Mutations in an antibody Fv directed at a barstar family protein

The target is a barstar family protein from Deinococcus pimensis, or possibly one domain of it.

Target sequence: MNFKVIIVDCSGVTSEDEFWEAYVRDVNSPHPGFGRNFDAFADSLLGGPGAPVANEVRFVGTASLEALRQGRFLALLKDLAHDAPDTRITFE

Starting Fv, with each chain numbered sequentially: VH: QVQLKQSGPGLVQPSQSLSITCTVSGFFLEDFSVHWVRQSPGKGLEWLGVIEDNGEIYYNTPFTSRLSINKDNSKSQVFFKMNSLQSNDTAIYYCARRPVTRRGAFDYWGQGTLVTVSA VL: DILLTQSPVILSVSPGERVSFSCRASQSVSYYLHWYQQRTNGSPRLLIKYAKILASGIPSRFSGSGSGTDFTLSINSVESEDIADYYCQQANRYPVTFGAGTKLELK

Co-folded model of the target and the binder:
């Protein structure tokens, strides 16, 4: 019955690579095969490699992501997160 | 709103070429792949190929020698061309969008282009 | 290529009945199996993605289950607007393949 929240701190991110570095750092999932892209992210939320060990993943400081693809990076990330069947995912 | 609009219907003579333009709105071709699927009474729904968000192209094996897909991101257009059509190529041809992930579903489809290859 | 076998070919039901559609894959597709509805003269419409996730705007009377090789689409209370052809599609590997479809009709 251990409720766990992982906080992914997006503040200061200026590139997609930096976002994936922050994600891997804060999710703390030591799977060396995580691809650091949307495909790997989506697969992990469906139970694939790098799945967060948490009931909730909370992205914070997401205003910094709005420069990526003129805001579309965050929008795509939210779309994928909406489909997570076993993990609540929120964006602040 | 997401929309894929295809060029109008086509009557094609045997051995001629088919060209269809899929014009998209509500999303950017740099973010999504566009697939081509046809539907015929004999073979049902048949996947023809894809142009990925990054521009990589894959064709279903039977079509590799006569199918060409390309796109213009700035015009939001995907171009489909198939050569050497025969009567068994008569079908409804669709373009369809896949989300940013490679194993996602086709969440939006064009209206379809009926292509009839006369005998 | 991965073969998807849908059964039955035709389902005849009365409004309000529960129906189930079967899709069987020739090899595992994990959960990368999607379902589509196609009404007469319409384009395919996404119903269920990843075997069990309801697509945006799809009524809750639709549901999906299964993984690996055996998949089921269900409508818990059929309405007249559900009269259509239903297709499964695997996205586990290229080439993308579809089942031959199941036709739902009213008695």
């Amino acid at each position: 019955m251990n409720f766990k929240v992982i906080i992914v701190d997006c503040s200061g991110v200026t590139s997609e690579d930096e976002f994936w570095e922050a994600y891997v750092r804060d999710v703390n999932s030591p799977h060396p095969g995580f691809g650091r892209n949307f495909d790997a992210f989506a697969d992990s939320l469906l139970g694939g490699p790098g799945a967060p060990v948490a009931n909730e993943v909370r992205f914070v400081g997401t205003a910094s992501l709005e420069a990526l693809r003129q805001g579309r990076f965050l929008a795509l990330l939210k779309d994928l997160a909406h489909d997570a069947p076993d993990t609540r995912i929120t964006f602040e | 709103q997401v929309q894929l609009k295809q060029s109008g219907p086509g009557l094609v003579q045997p051995s001629q070429s088919l060209s269809i333009t899929c014009t998209v709105s509500g999303f950017f071709l740099e973010d999504f792949s566009v697939h081509w699927v046809r539907q015929s009474p004999g073979k049902g729904l048949e996947w023809l190929g894809v142009i990925e968000d990054n521009g990589e192209i894959y064709y279903n094996t039977p079509f590799t020698s006569r199918l060409s897909i390309n796109k213009d991101n700035s015009k939001s257009q995907v171009f489909f061309k198939m050569n050497s059509l025969q009567s068994n190529d008569t079908a409804i041809y669709y373009c369809a969008r896949r989300p940013v992930t490679r194993r996602g579903a086709f969440d939006y489809w064009g209206q379809g282009t009926l292509v009839t290859v006369s005998a | 290529d991965i073969l998807l076998t849908q059964s039955p070919v035709i389902l005849s039901v009365s409004p309000g009945e529960r129906v189930s559609f079967s899709c069987r894959a020739s090899q595992s597709v994990s959960y990368y199996l999607h379902w589509y509805q196609q009404r007469t003269n319409g384009s395919p419409r996404l119903l269920i993605k990843y075997a069990k996730i309801l697509a945006s705007g799809i009524p809750s009377r639709f549901s999906g289950s299964g993984s690996g090789t055996d998949f089921t689409l269900s409508i818990n209370s059929v309405e007249s607007e559900d009269i259509a052809d239903y297709y499964c599609q695997q996205a586990n590997r290229y080439p993308v393949t579809f089942g031959a479809g199941t036709k739902l009709e009213l008695k």

All structures and effects described here come from a prediction model, and real binding may differ.

The first design modifies the binder through heavy R102K, and its predicted affinity holds steady. Like Arg102, the lysine rests against target Asp39 and hydrogen bonds to it through the backbone. A main-chain bond needs no guanidinium group, which probably explains the tolerance. The starting design remains the incumbent, the best so far.

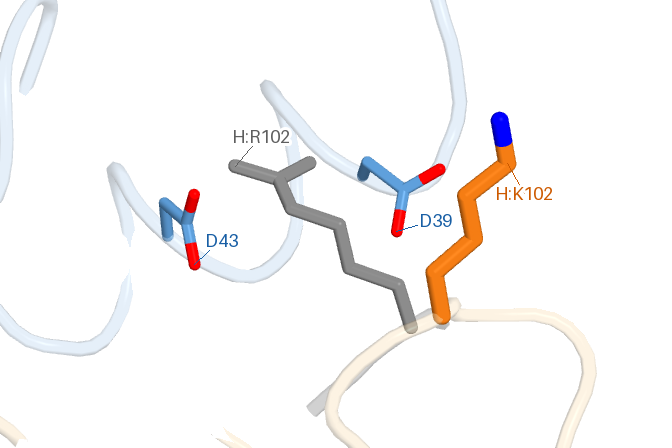
Heavy R102K near target Asp39 and Asp43, with the old side chain gray, the new one orange and target residues blue. Only one of the repeated predictions is pictured each time, with dashes for its possible hydrogen bonds; only those that persist from model to model count as bonds in the text.

With heavy D31G, the binder is predicted to bind far less readily. In the incumbent, Asp31 of CDR-H1 forms salt bridges with target Arg69 and Arg72 and lies against Arg72 and Leu76. Glycine offers neither charge nor a side chain, and the model no longer places the binder with confidence. The mutation is dropped.

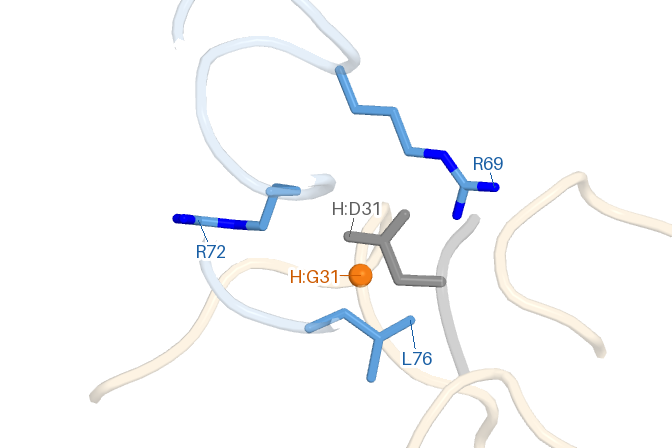
Heavy D31G with target Arg69, Arg72 and Leu76.

Light Y31P is predicted to be beneficial. Tyr31 of CDR-L1 covers target Leu46 and hydrogen bonds to its backbone, whereas proline only grazes it. Elsewhere, light Lys49 and Tyr50 gain packing against target Asp83. A smaller, more rigid residue may let the light chain settle differently, outweighing the lost bond. This design becomes the incumbent.

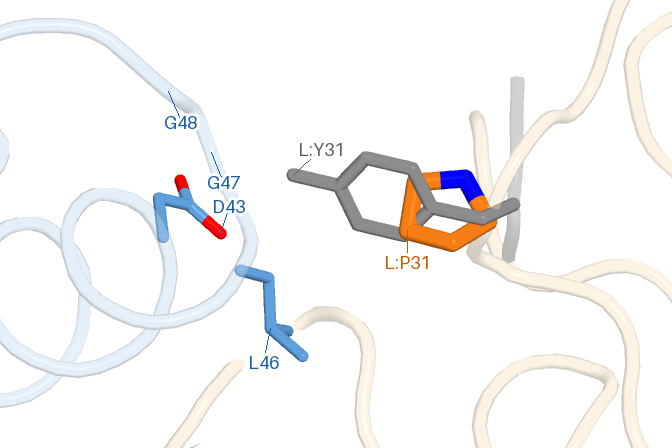
Light Y31P beside target Asp43, Leu46, Gly47 and Gly48.

Heavy Y58S and R98S together amount to a predicted gain for binding. Neither position, in CDR-H2 and CDR-H3 respectively, touches the target consistently before or after, so the contacts do not explain the result. Neither mutation can be credited alone, and both are carried forward.

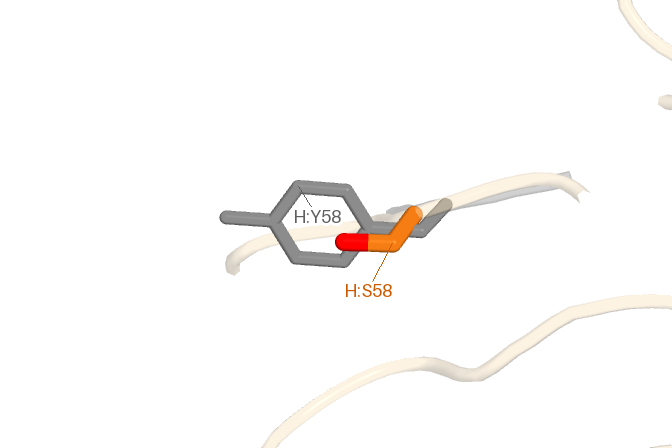
Heavy Y58S, with no target residue close enough to be drawn.

According to the model, heavy D31N with light Y50W appears to compromise binding severely. Asparagine keeps the shape of Asp31 but lacks the charge that pairs with the target arginines. Tryptophan adds bulk where Tyr50 of CDR-L2 meets target Leu46 and Asp83. No reliable binding arrangement emerges, and either change could be responsible. Both are discarded.

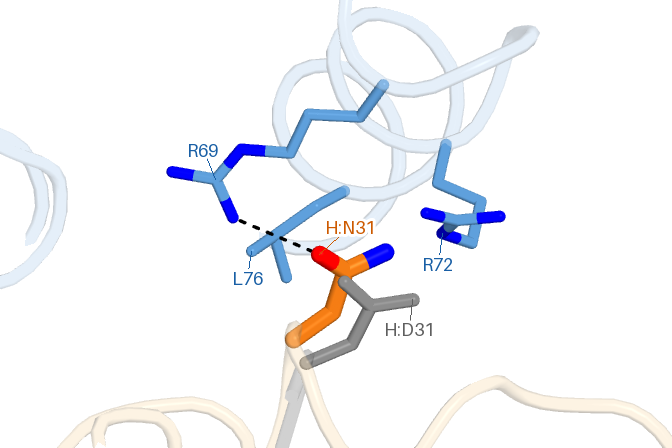
Heavy D31N with target Arg69, Arg72 and Leu76.

Light R93S modifies CDR-L3, and the computed affinity stays about level. Neither arginine nor serine makes a lasting contact with the target here, so the lost charge presumably matters little. The incumbent is unchanged.

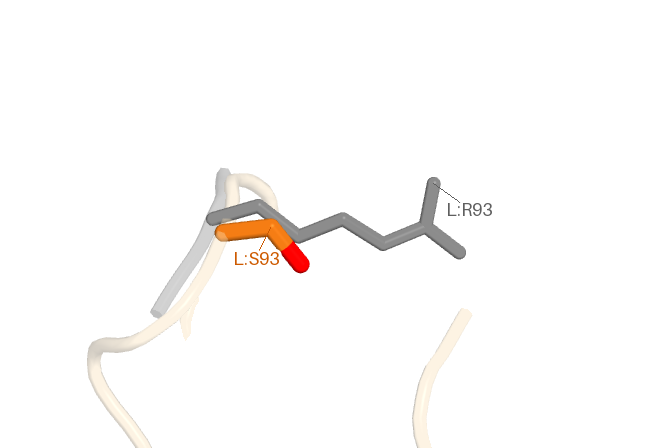
Light R93S, with no target residue near enough to be shown.

Carrying heavy T101V and light Y50E, the binder is expected to bind less readily. Thr101 of CDR-H3 sits against target Phe38, Asp39, Ala42 and Leu80, of which valine keeps only Ala42 and Leu80. Glu50 retains target Leu46 but loses Asp83, while light Pro31 moves onto Leu46. Replacing an aromatic ring with a carboxylate near Asp83 plausibly causes repulsion, although the two mutations are not separated here. Neither is kept.

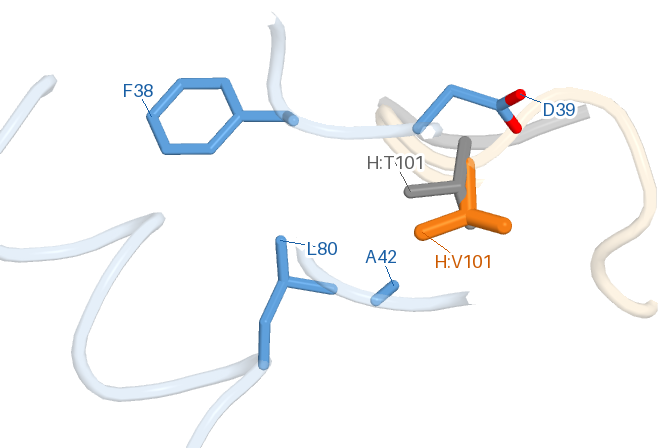
Heavy T101V among target Phe38, Asp39, Ala42 and Leu80.

The combination of light Y32L and Y50F is strongly detrimental to predicted binding. Tyr32 hydrogen bonds to target Asp43 and packs against Leu46, whereas leucine loses the bond and scarcely reaches Leu46. Phe50 keeps Leu46 but gives up Asp83. Heavy Arg103 gains packing on Asp43, and heavy Thr101 leaves Phe38. Both mutations remove a hydroxyl, suggesting that this partly acidic surface suits tyrosine better than purely nonpolar side chains. The incumbent stands.

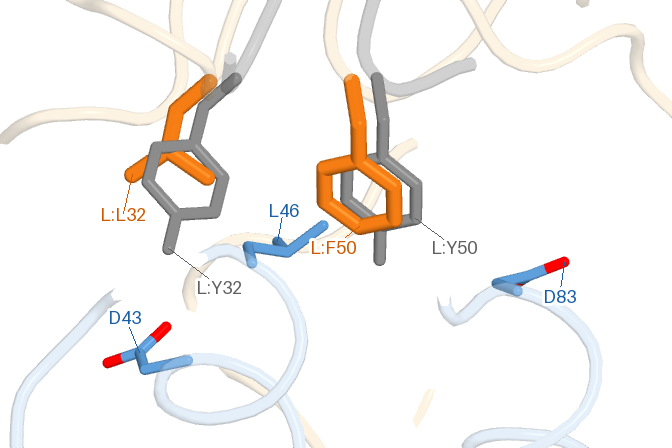
Light Y50F and Y32L with target Asp43, Leu46 and Asp83.

Heavy D31K with heavy V100P represents a large predicted loss for binding. Lysine puts a positive charge where Asp31 pairs with target Arg69 and Arg72, and proline replaces a CDR-H3 valine that touches Phe38 and Leu80. The resulting complex is too uncertain for its contacts to be read. Charge repulsion is a likely cause, though this design alone cannot establish it, and the pair is rejected.

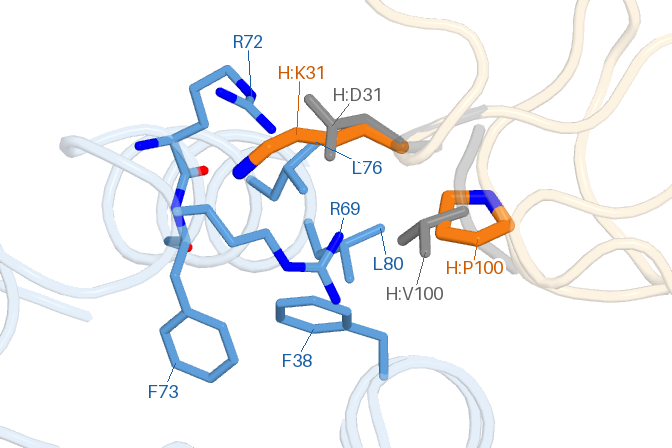
Heavy D31K and V100P laid onto the incumbent's pose, with target Phe38, Arg69, Arg72, Phe73, Leu76 and Leu80.

In the prediction, heavy V100P alone appears to boost binding. Proline keeps the valine's contact with target Phe38 and exchanges Leu80 for Leu76. Heavy Arg102 gains packing on Asp39, while heavy Thr101 loses Phe38. The ring suits this hydrophobic patch and may also steady the loop. The result points to D31K as the cause of the preceding loss, and V100P joins the incumbent.

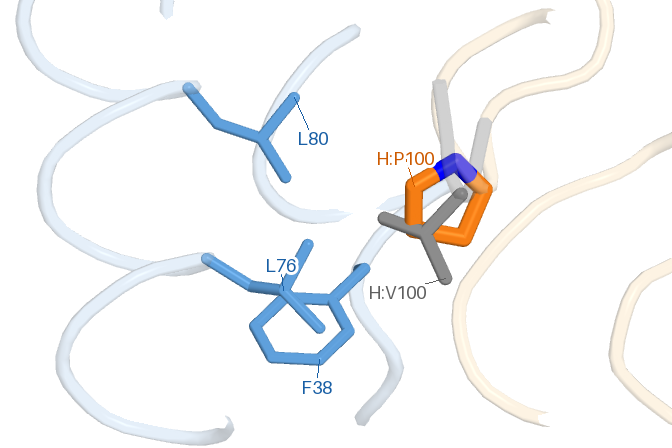
Heavy V100P against target Phe38, Leu76 and Leu80.

When the binder is modified through heavy R103D, its predicted affinity falls. Arg103 of CDR-H3 forms a salt bridge with target Asp43, whereas aspartate brings a like charge close to both Asp39 and Asp43. Attraction presumably turns to repulsion, and the arginine is retained.

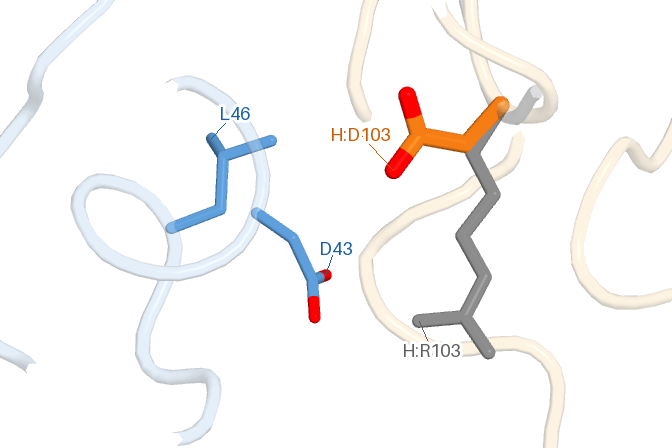
Heavy R103D near target Asp43 and Leu46.

With heavy D31W, the modelled binder engages the target far less readily. Tryptophan might stack against an arginine, but it cannot reproduce the salt bridges of Asp31 to target Arg69 and Arg72, and the binder's placement becomes uncertain. Every replacement tried here removes the negative charge, which is the simplest common explanation for the losses. Asp31 stays.

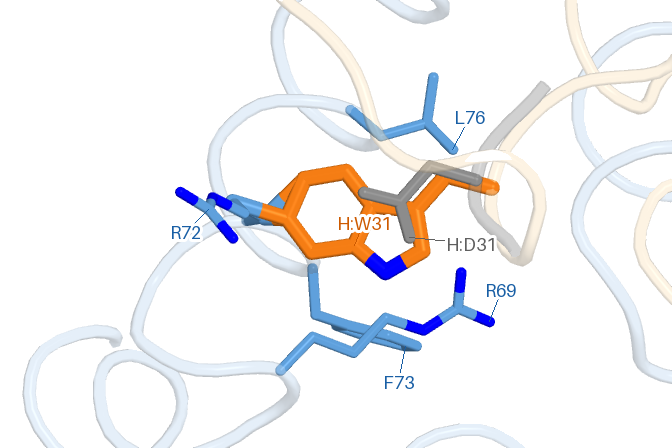
Heavy D31W with target Arg69, Arg72, Phe73 and Leu76.

Light K49G is highly detrimental to computed binding. Although it belongs to the framework, Lys49 packs against target Asp83 and forms a salt bridge with it. Glycine makes no stable contact. The size of the loss suggests that this charge pair anchors the light chain, and the mutation is not adopted.

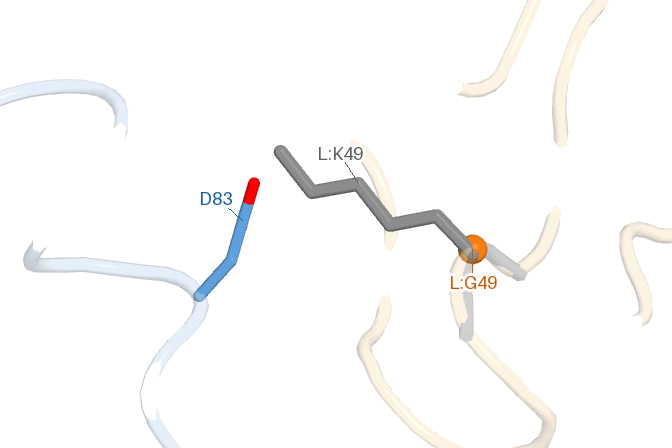
Light K49G opposite target Asp83.

Heavy F32H with heavy T101V makes little difference to predicted binding. Phe32 of CDR-H1 lies on target Leu76, which the smaller, more polar histidine only brushes. Val101 keeps the threonine's contacts with Asp39, Ala42 and Leu80 and adds Phe38. The changes may offset each other or may each be minor, and the incumbent is retained.

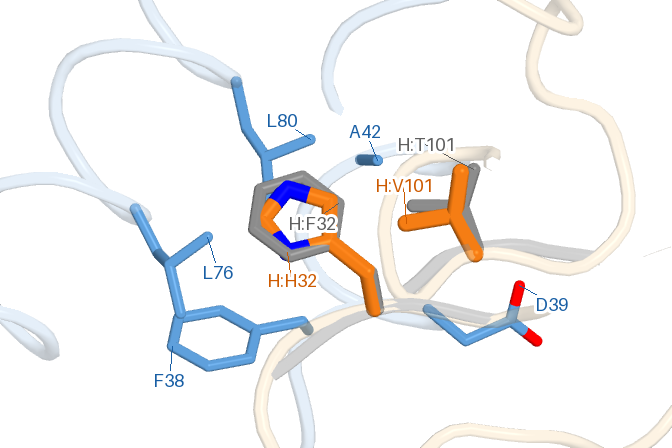
Heavy T101V and F32H with target Phe38, Asp39, Ala42, Leu76 and Leu80.

According to the model, heavy P100R with heavy R102Y appears to weaken binding. Arg100 abandons the proline's contacts with target Phe38 and Leu76. It instead forms salt bridges with Asp39 and Asp43, bonds to the Asp39 backbone and packs against Asp39 and Ala42. Tyr102 loses the arginine's backbone bond and hardly meets Asp39. Heavy Thr101 gains hydrogen bonds to Asp39 but leaves Ala42 and Leu80, and heavy Asp31 loses its packing on Arg72. The new polar contacts seemingly fail to repay the lost hydrophobic ones, and neither mutation is carried forward.

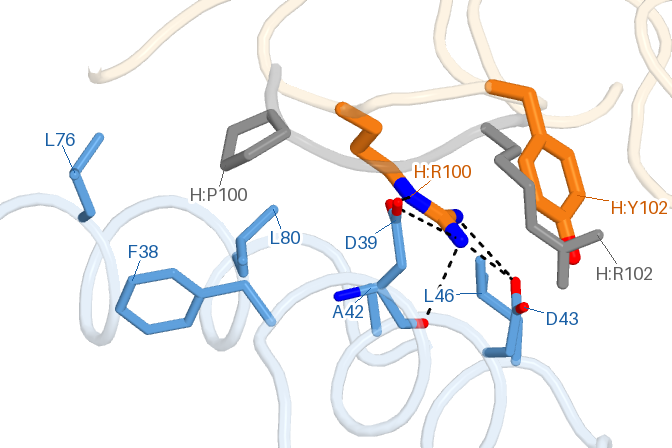
Heavy P100R and R102Y with target Phe38, Asp39, Ala42, Asp43, Leu46, Leu76 and Leu80.

Heavy T101V is next introduced alone, and the expected affinity holds steady. Valine, similar in shape to threonine, preserves the contacts with target Asp39, Ala42 and Leu80 and adds Phe38 without evident benefit. This suggests that F32H is also tolerated. It likewise casts suspicion on light Y50E in the earlier pairing, although that design lacks heavy Pro100. Thr101 remains.

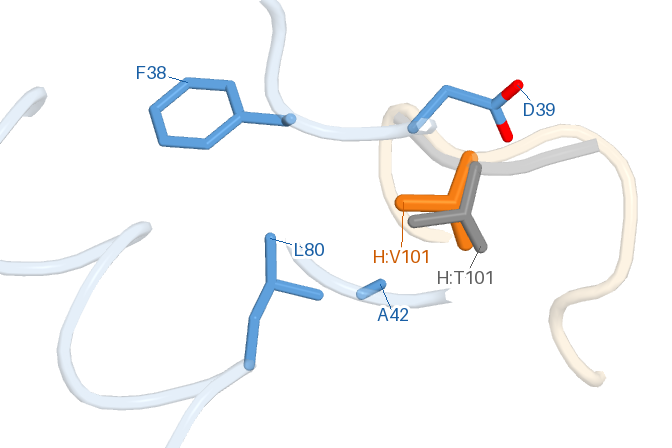
Heavy T101V with target Phe38, Asp39, Ala42 and Leu80.

With light I53L, the binder is predicted to bind much as before. Both isomers rest against target Asp83 from CDR-L2, although light Lys49 loses its packing on that residue. The exact branching seems unimportant, and the incumbent is kept.

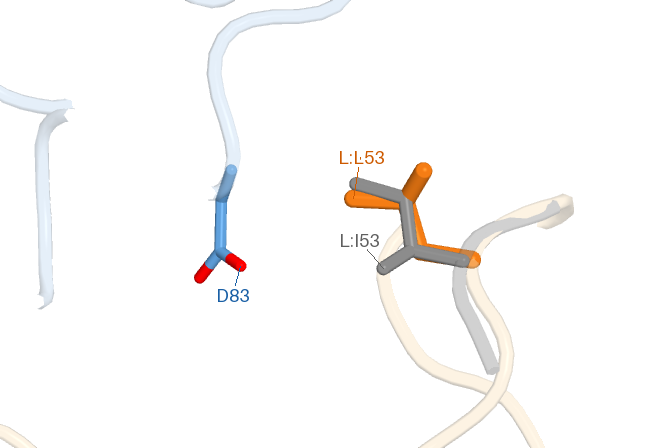
Light I53L beside target Asp83.

The best design overall carries heavy Y58S, R98S and V100P together with light Y31P. It is predicted to bind far better than the starting Fv, and its interface is modelled with confidence.

Final sequence: VH: QVQLKQSGPGLVQPSQSLSITCTVSGFFLEDFSVHWVRQSPGKGLEWLGVIEDNGEISYNTPFTSRLSINKDNSKSQVFFKMNSLQSNDTAIYYCARSPPTRRGAFDYWGQGTLVTVSA VL: DILLTQSPVILSVSPGERVSFSCRASQSVSPYLHWYQQRTNGSPRLLIKYAKILASGIPSRFSGSGSGTDFTLSINSVESEDIADYYCQQANRYPVTFGAGTKLELK

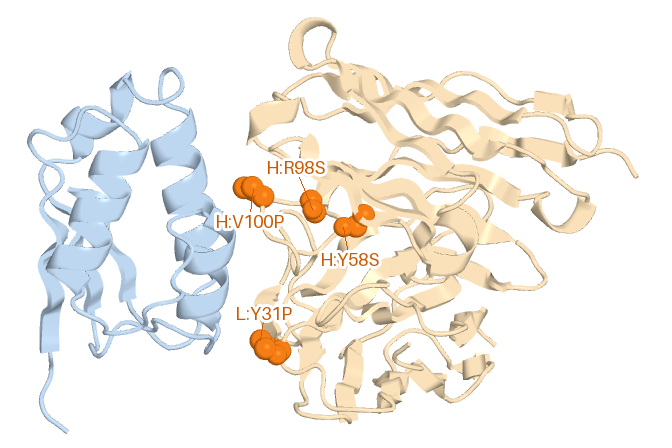
The final complex, with the target pale blue, the binder pale orange and side chains that differ from the start as orange spheres.

The predictions favor a binder that complements the charges around the hydrophobic patch on this target's helices. Heavy position 31 calls for aspartate opposite target Arg69 and Arg72, with heavy Phe28 and Phe32 packing on Arg72 and Leu76. Positive side chains are favored at heavy 103, facing target Asp43, and at light 49, facing Asp83. Between these anchors, target Phe38, Ala42, Leu76 and Leu80 suit compact residues: proline at heavy 100 and threonine or valine at heavy 101. Heavy 102 accepts arginine or lysine, each bonding to Asp39 through its backbone. Around target Asp43, Leu46 and Asp83, the model favors tyrosines at light 32 and 50, proline over tyrosine at light 31, and either isoleucine or leucine at light 53. The serines at heavy 58 and 98 help as a pair, for reasons the contacts do not reveal. The predictions argue against removing the anchoring charges, placing acids near the target's aspartates, replacing both light-chain tyrosines with nonpolar residues, and trading hydrophobic packing in CDR-H3 for additional salt bridges.